# Reading a nanobody interface on MazF, substitution by substitution

The surface this nanobody covered on the mRNA interferase MazF from Burkholderiaceae was mostly loop, with short stretches of strand and the edge of a helix. All structures and binding effects described here came from computation, with none measured in the lab.

Target sequence: MKDGIPDAGDVVRLHVGPSRGNEQDGYRAVLVISDIVMNDITGRFTGLPITSKIRGWETEVPITSLKRPGVALVDQLRSWSHVHRELAFRGETVTKEELDAAKYAIRAFLQL

Starting nanobody: EVQLVESGGGLVQAGGSLRLSCVASGITIGDYLYAWYRQPPGNERDWVATIMRGLTFYADSVKGRFTVSRDNAKNTLYLQMNSLEPEDTATYYCWDGENDIWGQGTLVTVSS

Numbering runs sequentially along each chain and follows no antibody scheme. In the starting model, the binder's CDR1 and CDR2 lay along the target between I54 and T64, and CDR3 met target I54 and P69. Binder framework residues Y37, E44, W47, K63 and W102 extended the footprint. Each candidate was made from and compared with the reference, meaning the best design up to that point.

## 1. R53G

Consider R53G, in CDR2. Relative to the reference, predicted affinity was sharply lowered. The arginine had formed a salt bridge with target E58 and a hydrogen bond to the backbone of target G56, while glycine held no lasting contact. Losing a positive charge beside an acidic residue probably hurt, and glycine may also have loosened the loop.

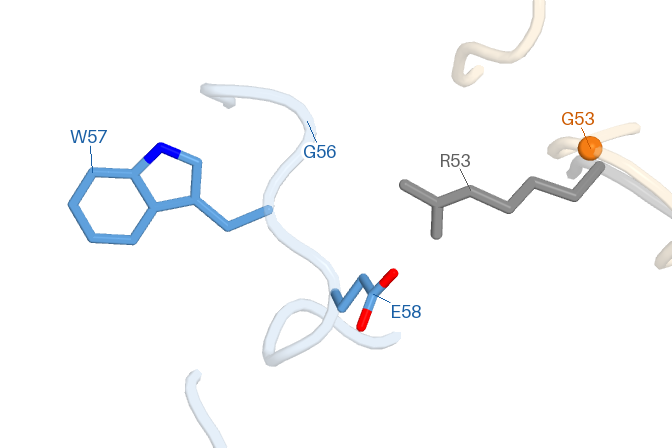
R53G beside target G56, W57 and E58, with the old side chain in gray, the new residue in orange and target residues in blue. Here and below, any dashes link polar atoms that lie close in one sampled model; the text goes by what most predictions agree on, which may be fewer bonds.

## 2. Y32T

The predicted outcome of Y32T, in CDR1, was improved engagement of the target. Tyrosine had rested against target I54 and G56 and hydrogen-bonded to E60, whereas threonine kept only G56. Elsewhere, binder L33, T50 and R53 gained packing against target T64, P62 and E58, respectively, and binder W102 left target P69. The smaller side chain may have let the nanobody settle differently. This candidate became the reference.

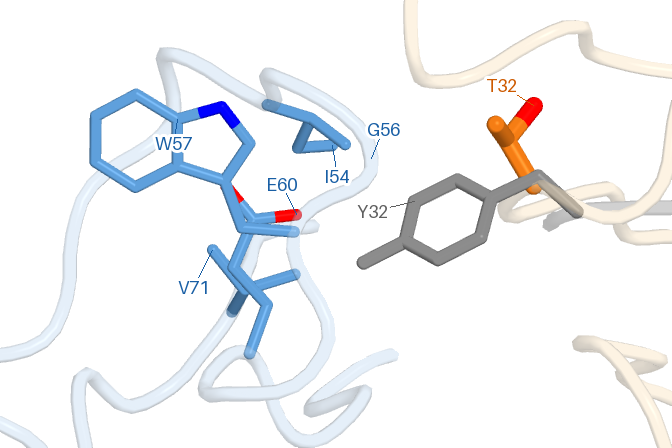
Y32T with target I54, G56, W57 and E60.

## 3. G97W

Following G97W, in CDR3, the nanobody was predicted to bind far more weakly. Glycine had only grazed target I54, and with tryptophan the complex could not be modelled reliably. A plausible reading was that this spot lacked room for a large ring.

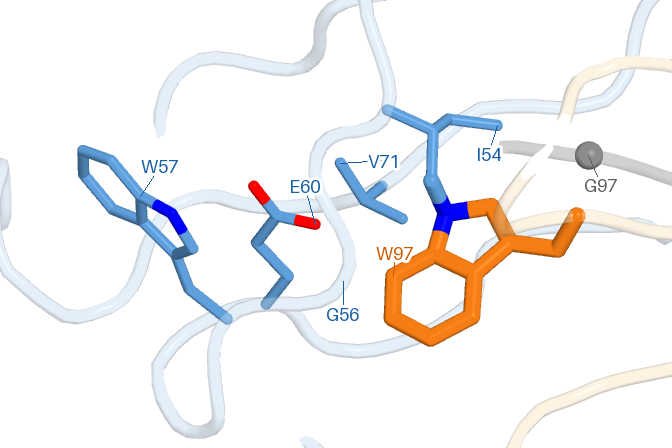
G97W near target I54, W57, E60 and V71.

## 4. W95I

W95I in CDR3 gave what was predicted to be a much poorer binder than the reference. Tryptophan had lain against target I54 and P69, and the isoleucine candidate had no dependable binding geometry. Hydrophobicity alone was apparently insufficient: spanning those residues probably took the broad, flat indole.

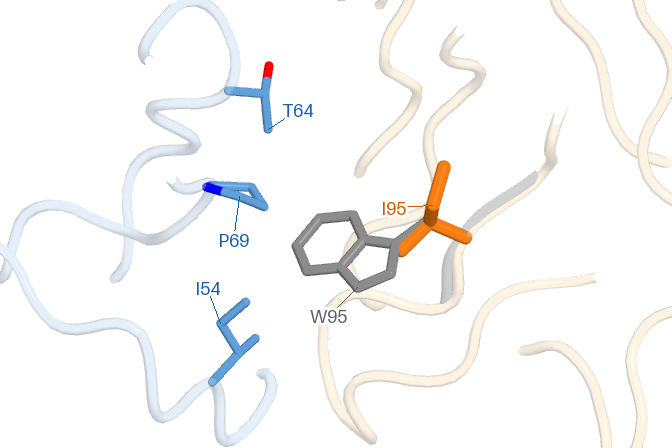
W95I laid onto the earlier design's pose, with target I54, T64 and P69.

## 5. M52W

For M52W, in CDR2, the computed call was better. Methionine had contacted target P62, and tryptophan covered V61 as well. Aromatic rings sit well against proline, and the wider nonpolar contact may have outweighed the packing lost elsewhere, as binder T50 and L55 came off target P62 and binder R53 eased away from target E58. The reference now carried Y32T and M52W.

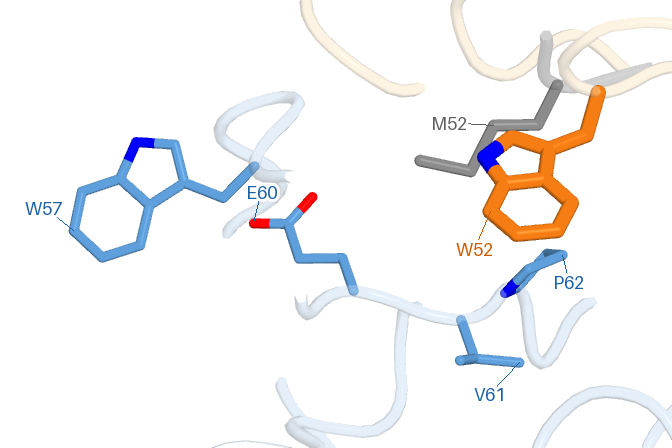
M52W with target W57, E60, V61 and P62.

## 6. L33F, R53Q and F57M

With L33F in CDR1 and R53Q and F57M in CDR2, predicted affinity was greatly diminished versus the reference. Binder F33 kept target P62 but exchanged T64 for I54 and V71. Binder Q53 lost the arginine's charge and its faint contact with target G56 through E58. Binder M57 kept target E97 and E98 but gave up P62, and the binder's own E98 parted from target R55. No single substitution could be blamed.

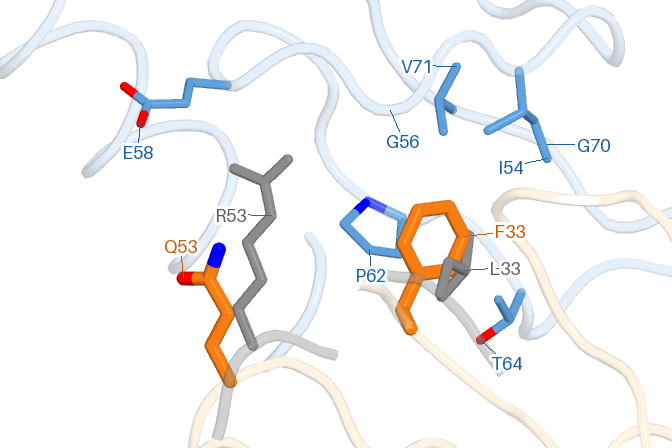
L33F and R53Q among target I54, E58, P62, T64 and V71.

## 7. E98K

Consider E98K, in the binder's CDR3. Modelled affinity was neither appreciably raised nor lowered. Glutamate and lysine both leaned against target R55. Since reversing the charge next to an arginine mattered so little, this contact probably owed little to electrostatics. The reference kept its glutamate.

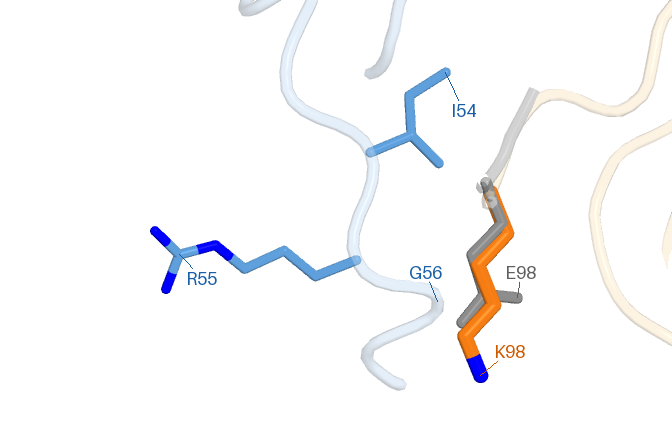
Binder E98K beside target I54, R55 and G56.

## 8. L33R, F57V and G97Y

The computed outcome of L33R, F57V and G97Y, one in each CDR, was a large loss of engagement. In the reference, binder L33 had met target P62 and T64, binder F57 had met target P62, E97 and E98, and binder G97 had skimmed target I54. The candidate could not be placed with confidence. A buried charge, a missing ring and added bulk were all possible causes.

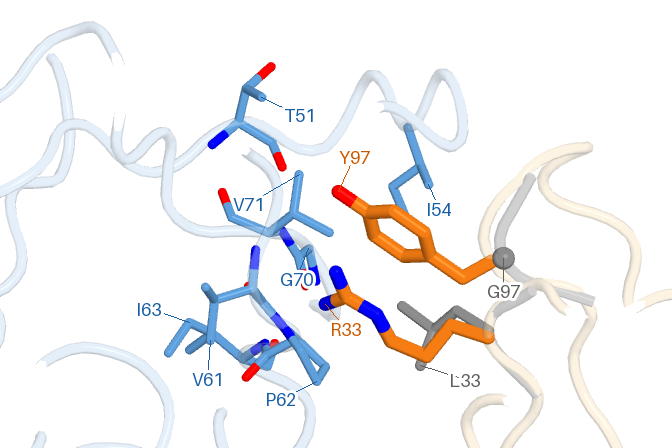
L33R and G97Y laid onto the earlier design's pose, near target I54, P62 and V71.

## 9. R53K

Following R53K, the nanobody was expected to bind about as strongly as before. By now the CDR2 arginine only brushed target G56, W57 and E58. Lysine made no persistent contact, and binder F57 lost touch with target E97. Read alongside R53G, this suggested that a long, positive side chain could suffice without a fixed salt bridge. Arginine stayed in the reference.

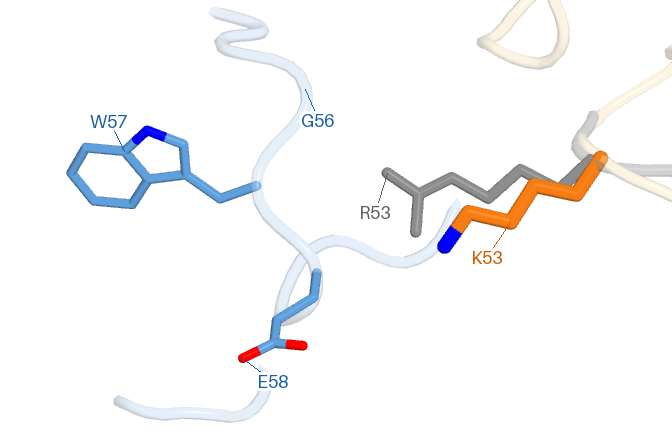
R53K near target G56, W57 and E58.

## 10. G30N

G30N in CDR1 left the binder predicted to be on par with the reference. Neither glycine nor asparagine engaged the target steadily, consistent with a position outside the interface. The reference was unchanged.

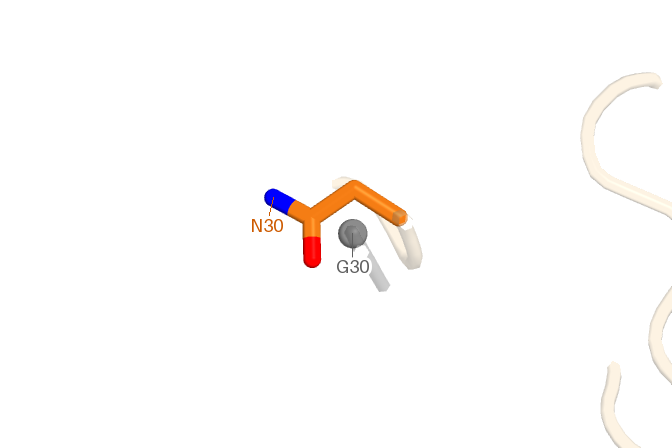
G30N, with no target residue close enough to be drawn.

## 11. L33N

For L33N, the computed call was far worse. The CDR1 leucine had nestled against target P62 and T64, and asparagine yielded no trustworthy model of the complex. The two side chains are similar in size, so polarity was the likelier problem: an amide pays to shed water, and a proline ring offers no hydrogen bond in return.

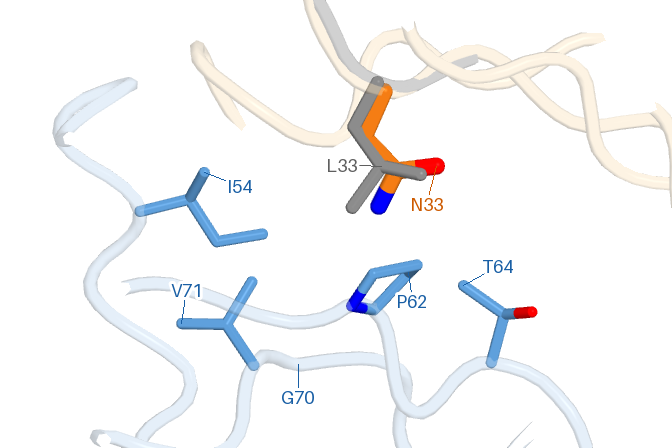
L33N laid onto the earlier design's pose, with target I54, P62 and T64.

## 12. E98T

With E98T in CDR3, predicted affinity was roughly retained. The glutamate's packing against target R55 gave way to glancing contacts with target I54, R55 and G56. That packing seemed dispensable, but the substitution was not carried forward.

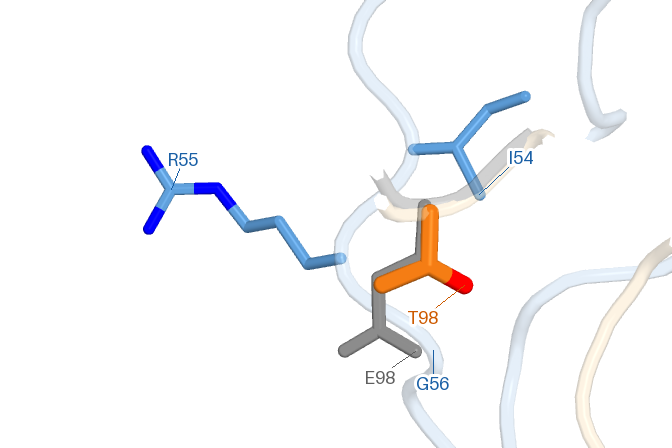
Binder E98T next to target I54, R55 and G56.

## 13. G97R

Consider G97R. Relative to the reference, computed affinity was lowered a great deal. The CDR3 glycine had sat just within reach of target I54, and no convincing bound arrangement emerged with arginine. A flexible, charged chain had now fared poorly, like the rigid indole, which pointed toward limited space or a backbone shape that needed glycine.

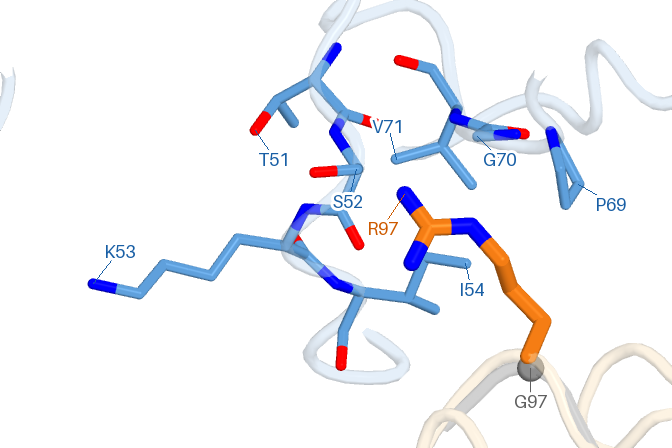
G97R laid onto the earlier design's pose, near target K53, I54, P69 and V71.

## 14. G30N, T32Y and L55R

The predicted outcome of G30N and T32Y in CDR1, together with L55R in CDR2, was an improvement in binding. Binder T32 no longer had a stable contact in the reference. The restored tyrosine lay against target I54 and G56 and hydrogen-bonded to E60 and the backbone of W57. Target T64 also gained packing from binder W95 and lost it from binder L33. Binder positions 30 and 55 had no sustained target contact before or after.

Tyrosine offered the most visible explanation, yet removing it had helped in candidate 2. Its value may have depended on neighbors such as binder W52, or L55R may have helped through its charge. All three substitutions entered the new reference, with the credit unresolved.

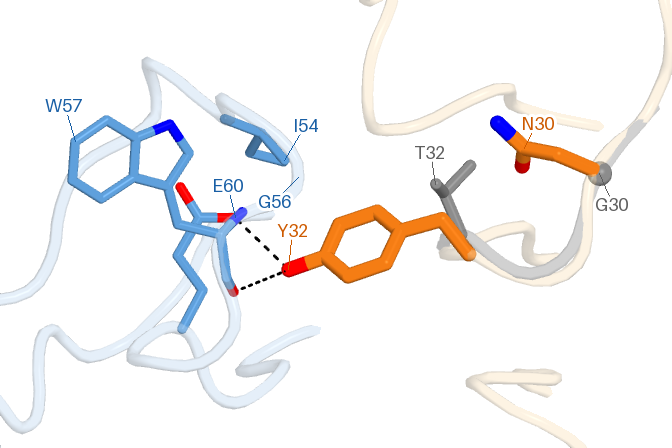
T32Y and G30N, shown with target I54, G56, W57 and E60.

## 15. G97E

Following G97E, the nanobody was predicted to bind much more weakly. The CDR3 glycine had still lightly touched target I54, while the glutamate candidate's placement was uncertain. With both charges poorly tolerated, the trouble probably lay in adding a sizable side chain at all.

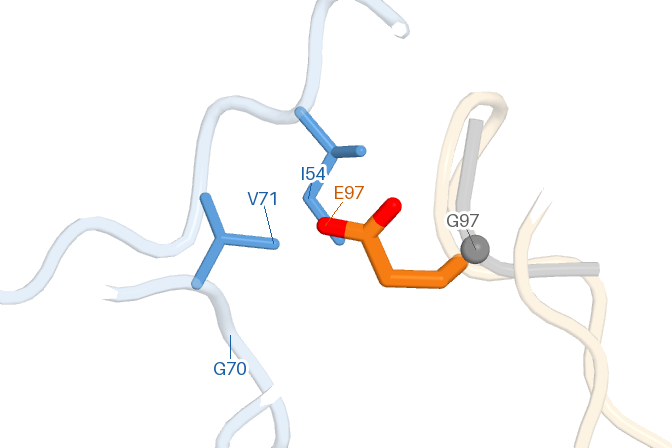
G97E laid onto the earlier design's pose, with target I54, G70 and V71.

## 16. T50H

T50H in CDR2 likely made a far poorer binder, according to the prediction. Threonine had hydrogen-bonded to target T64, and histidine left no reliable pose to inspect. Histidine can form hydrogen bonds too, but its ring may not have fitted where binder Y37 and W47 also converged on that target residue.

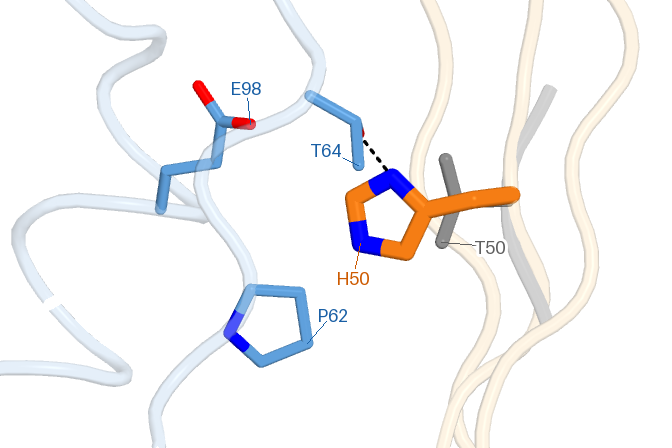
T50H with target P62, T64 and E98.

## 17. L33H

For L33H, the modelled call was much worse. In this reference the CDR1 leucine sat against target I54 and P62, and the histidine candidate could not be positioned with any certainty. As with asparagine, a polar group seemed ill suited to this nonpolar patch.

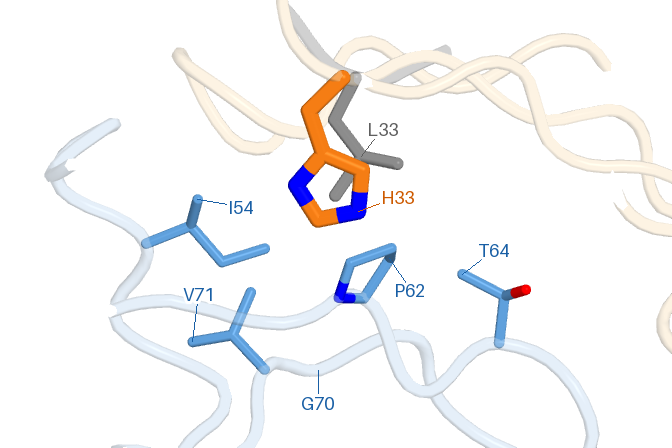
L33H among target I54, P62, T64 and V71.

## 18. E98T

With E98T, now made on the updated reference, expected affinity was again about the same. Threonine gave up the glutamate's contact with target R55 and only grazed target I54. This CDR3 position still appeared tolerant, and glutamate was kept.

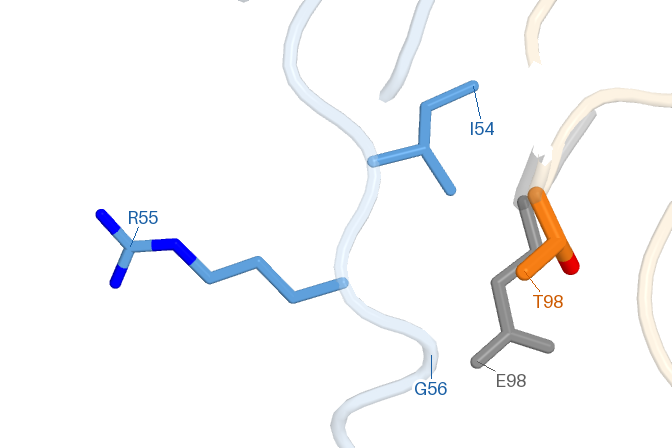
Binder E98T alongside target I54, R55 and G56.

## 19. G97K

Consider G97K. Predicted affinity fell far below that of the reference. Glycine's marginal contact with target I54 was replaced by a complex too uncertain to interpret. Crowding or backbone strain in CDR3 remained the likely cause, although the contacts could not establish either.

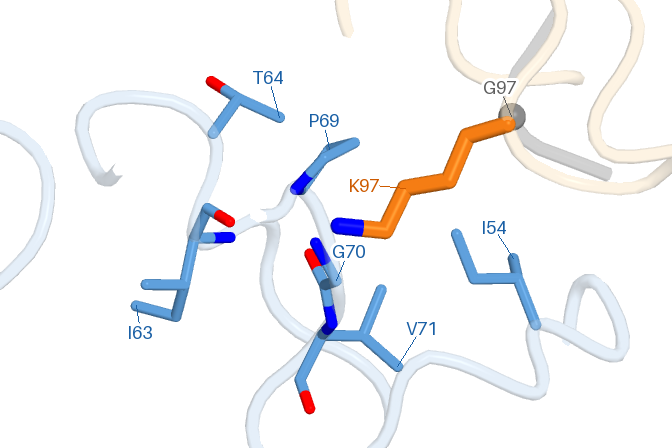
G97K laid onto the earlier design's pose, near target I54, T64, P69 and V71.

## What the predictions favored on MazF

The best design overall was candidate 14, predicted to bind far better than the start. It carried G30N, M52W and L55R, with position 32 back at tyrosine.

Final nanobody: EVQLVESGGGLVQAGGSLRLSCVASGITINDYLYAWYRQPPGNERDWVATIWRGRTFYADSVKGRFTVSRDNAKNTLYLQMNSLEPEDTATYYCWDGENDIWGQGTLVTVSS

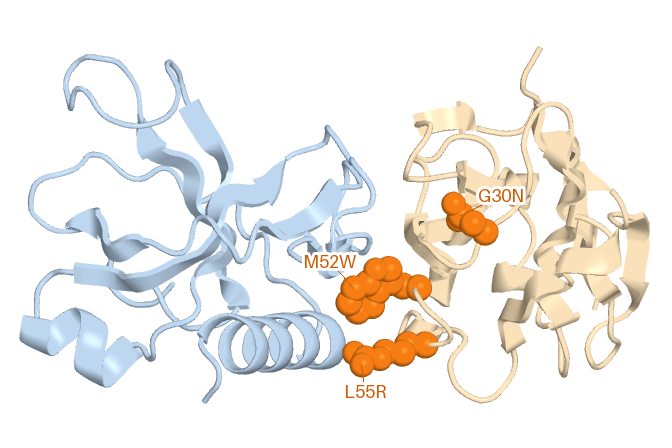
The whole final complex, with the target in pale blue, the binder in pale orange and side chains that differ from the start as orange spheres.

The predictions favored nonpolar cover for target I54, V61, P62 and P69, supplied by leucine at binder position 33 and tryptophans at 52 and 95. Beside that patch, the binder's small T50 hydrogen-bonded to target T64, and its Y32 reached target W57 and E60, though tyrosine's advantage was uncertain. Binder F57 rested on the target helix at E98 and A101.

The framework contributed contacts that no substitution tested. Binder Y37 and W47 hydrogen-bonded to target T64, binder W102 lay against target P69, and binder E44 and K63 formed salt bridges with target K67 and E97, respectively.

Within the binder, the predictions accepted arginine or lysine at 53 and left some freedom at 30 and 98. They argued against glycine at 53, polar residues at 33, histidine at 50 and trading the ring at 95 for isoleucine. Most consistently, they favored keeping glycine at 97, where aromatic, basic and acidic replacements all fared far worse despite how little the glycine touched the target.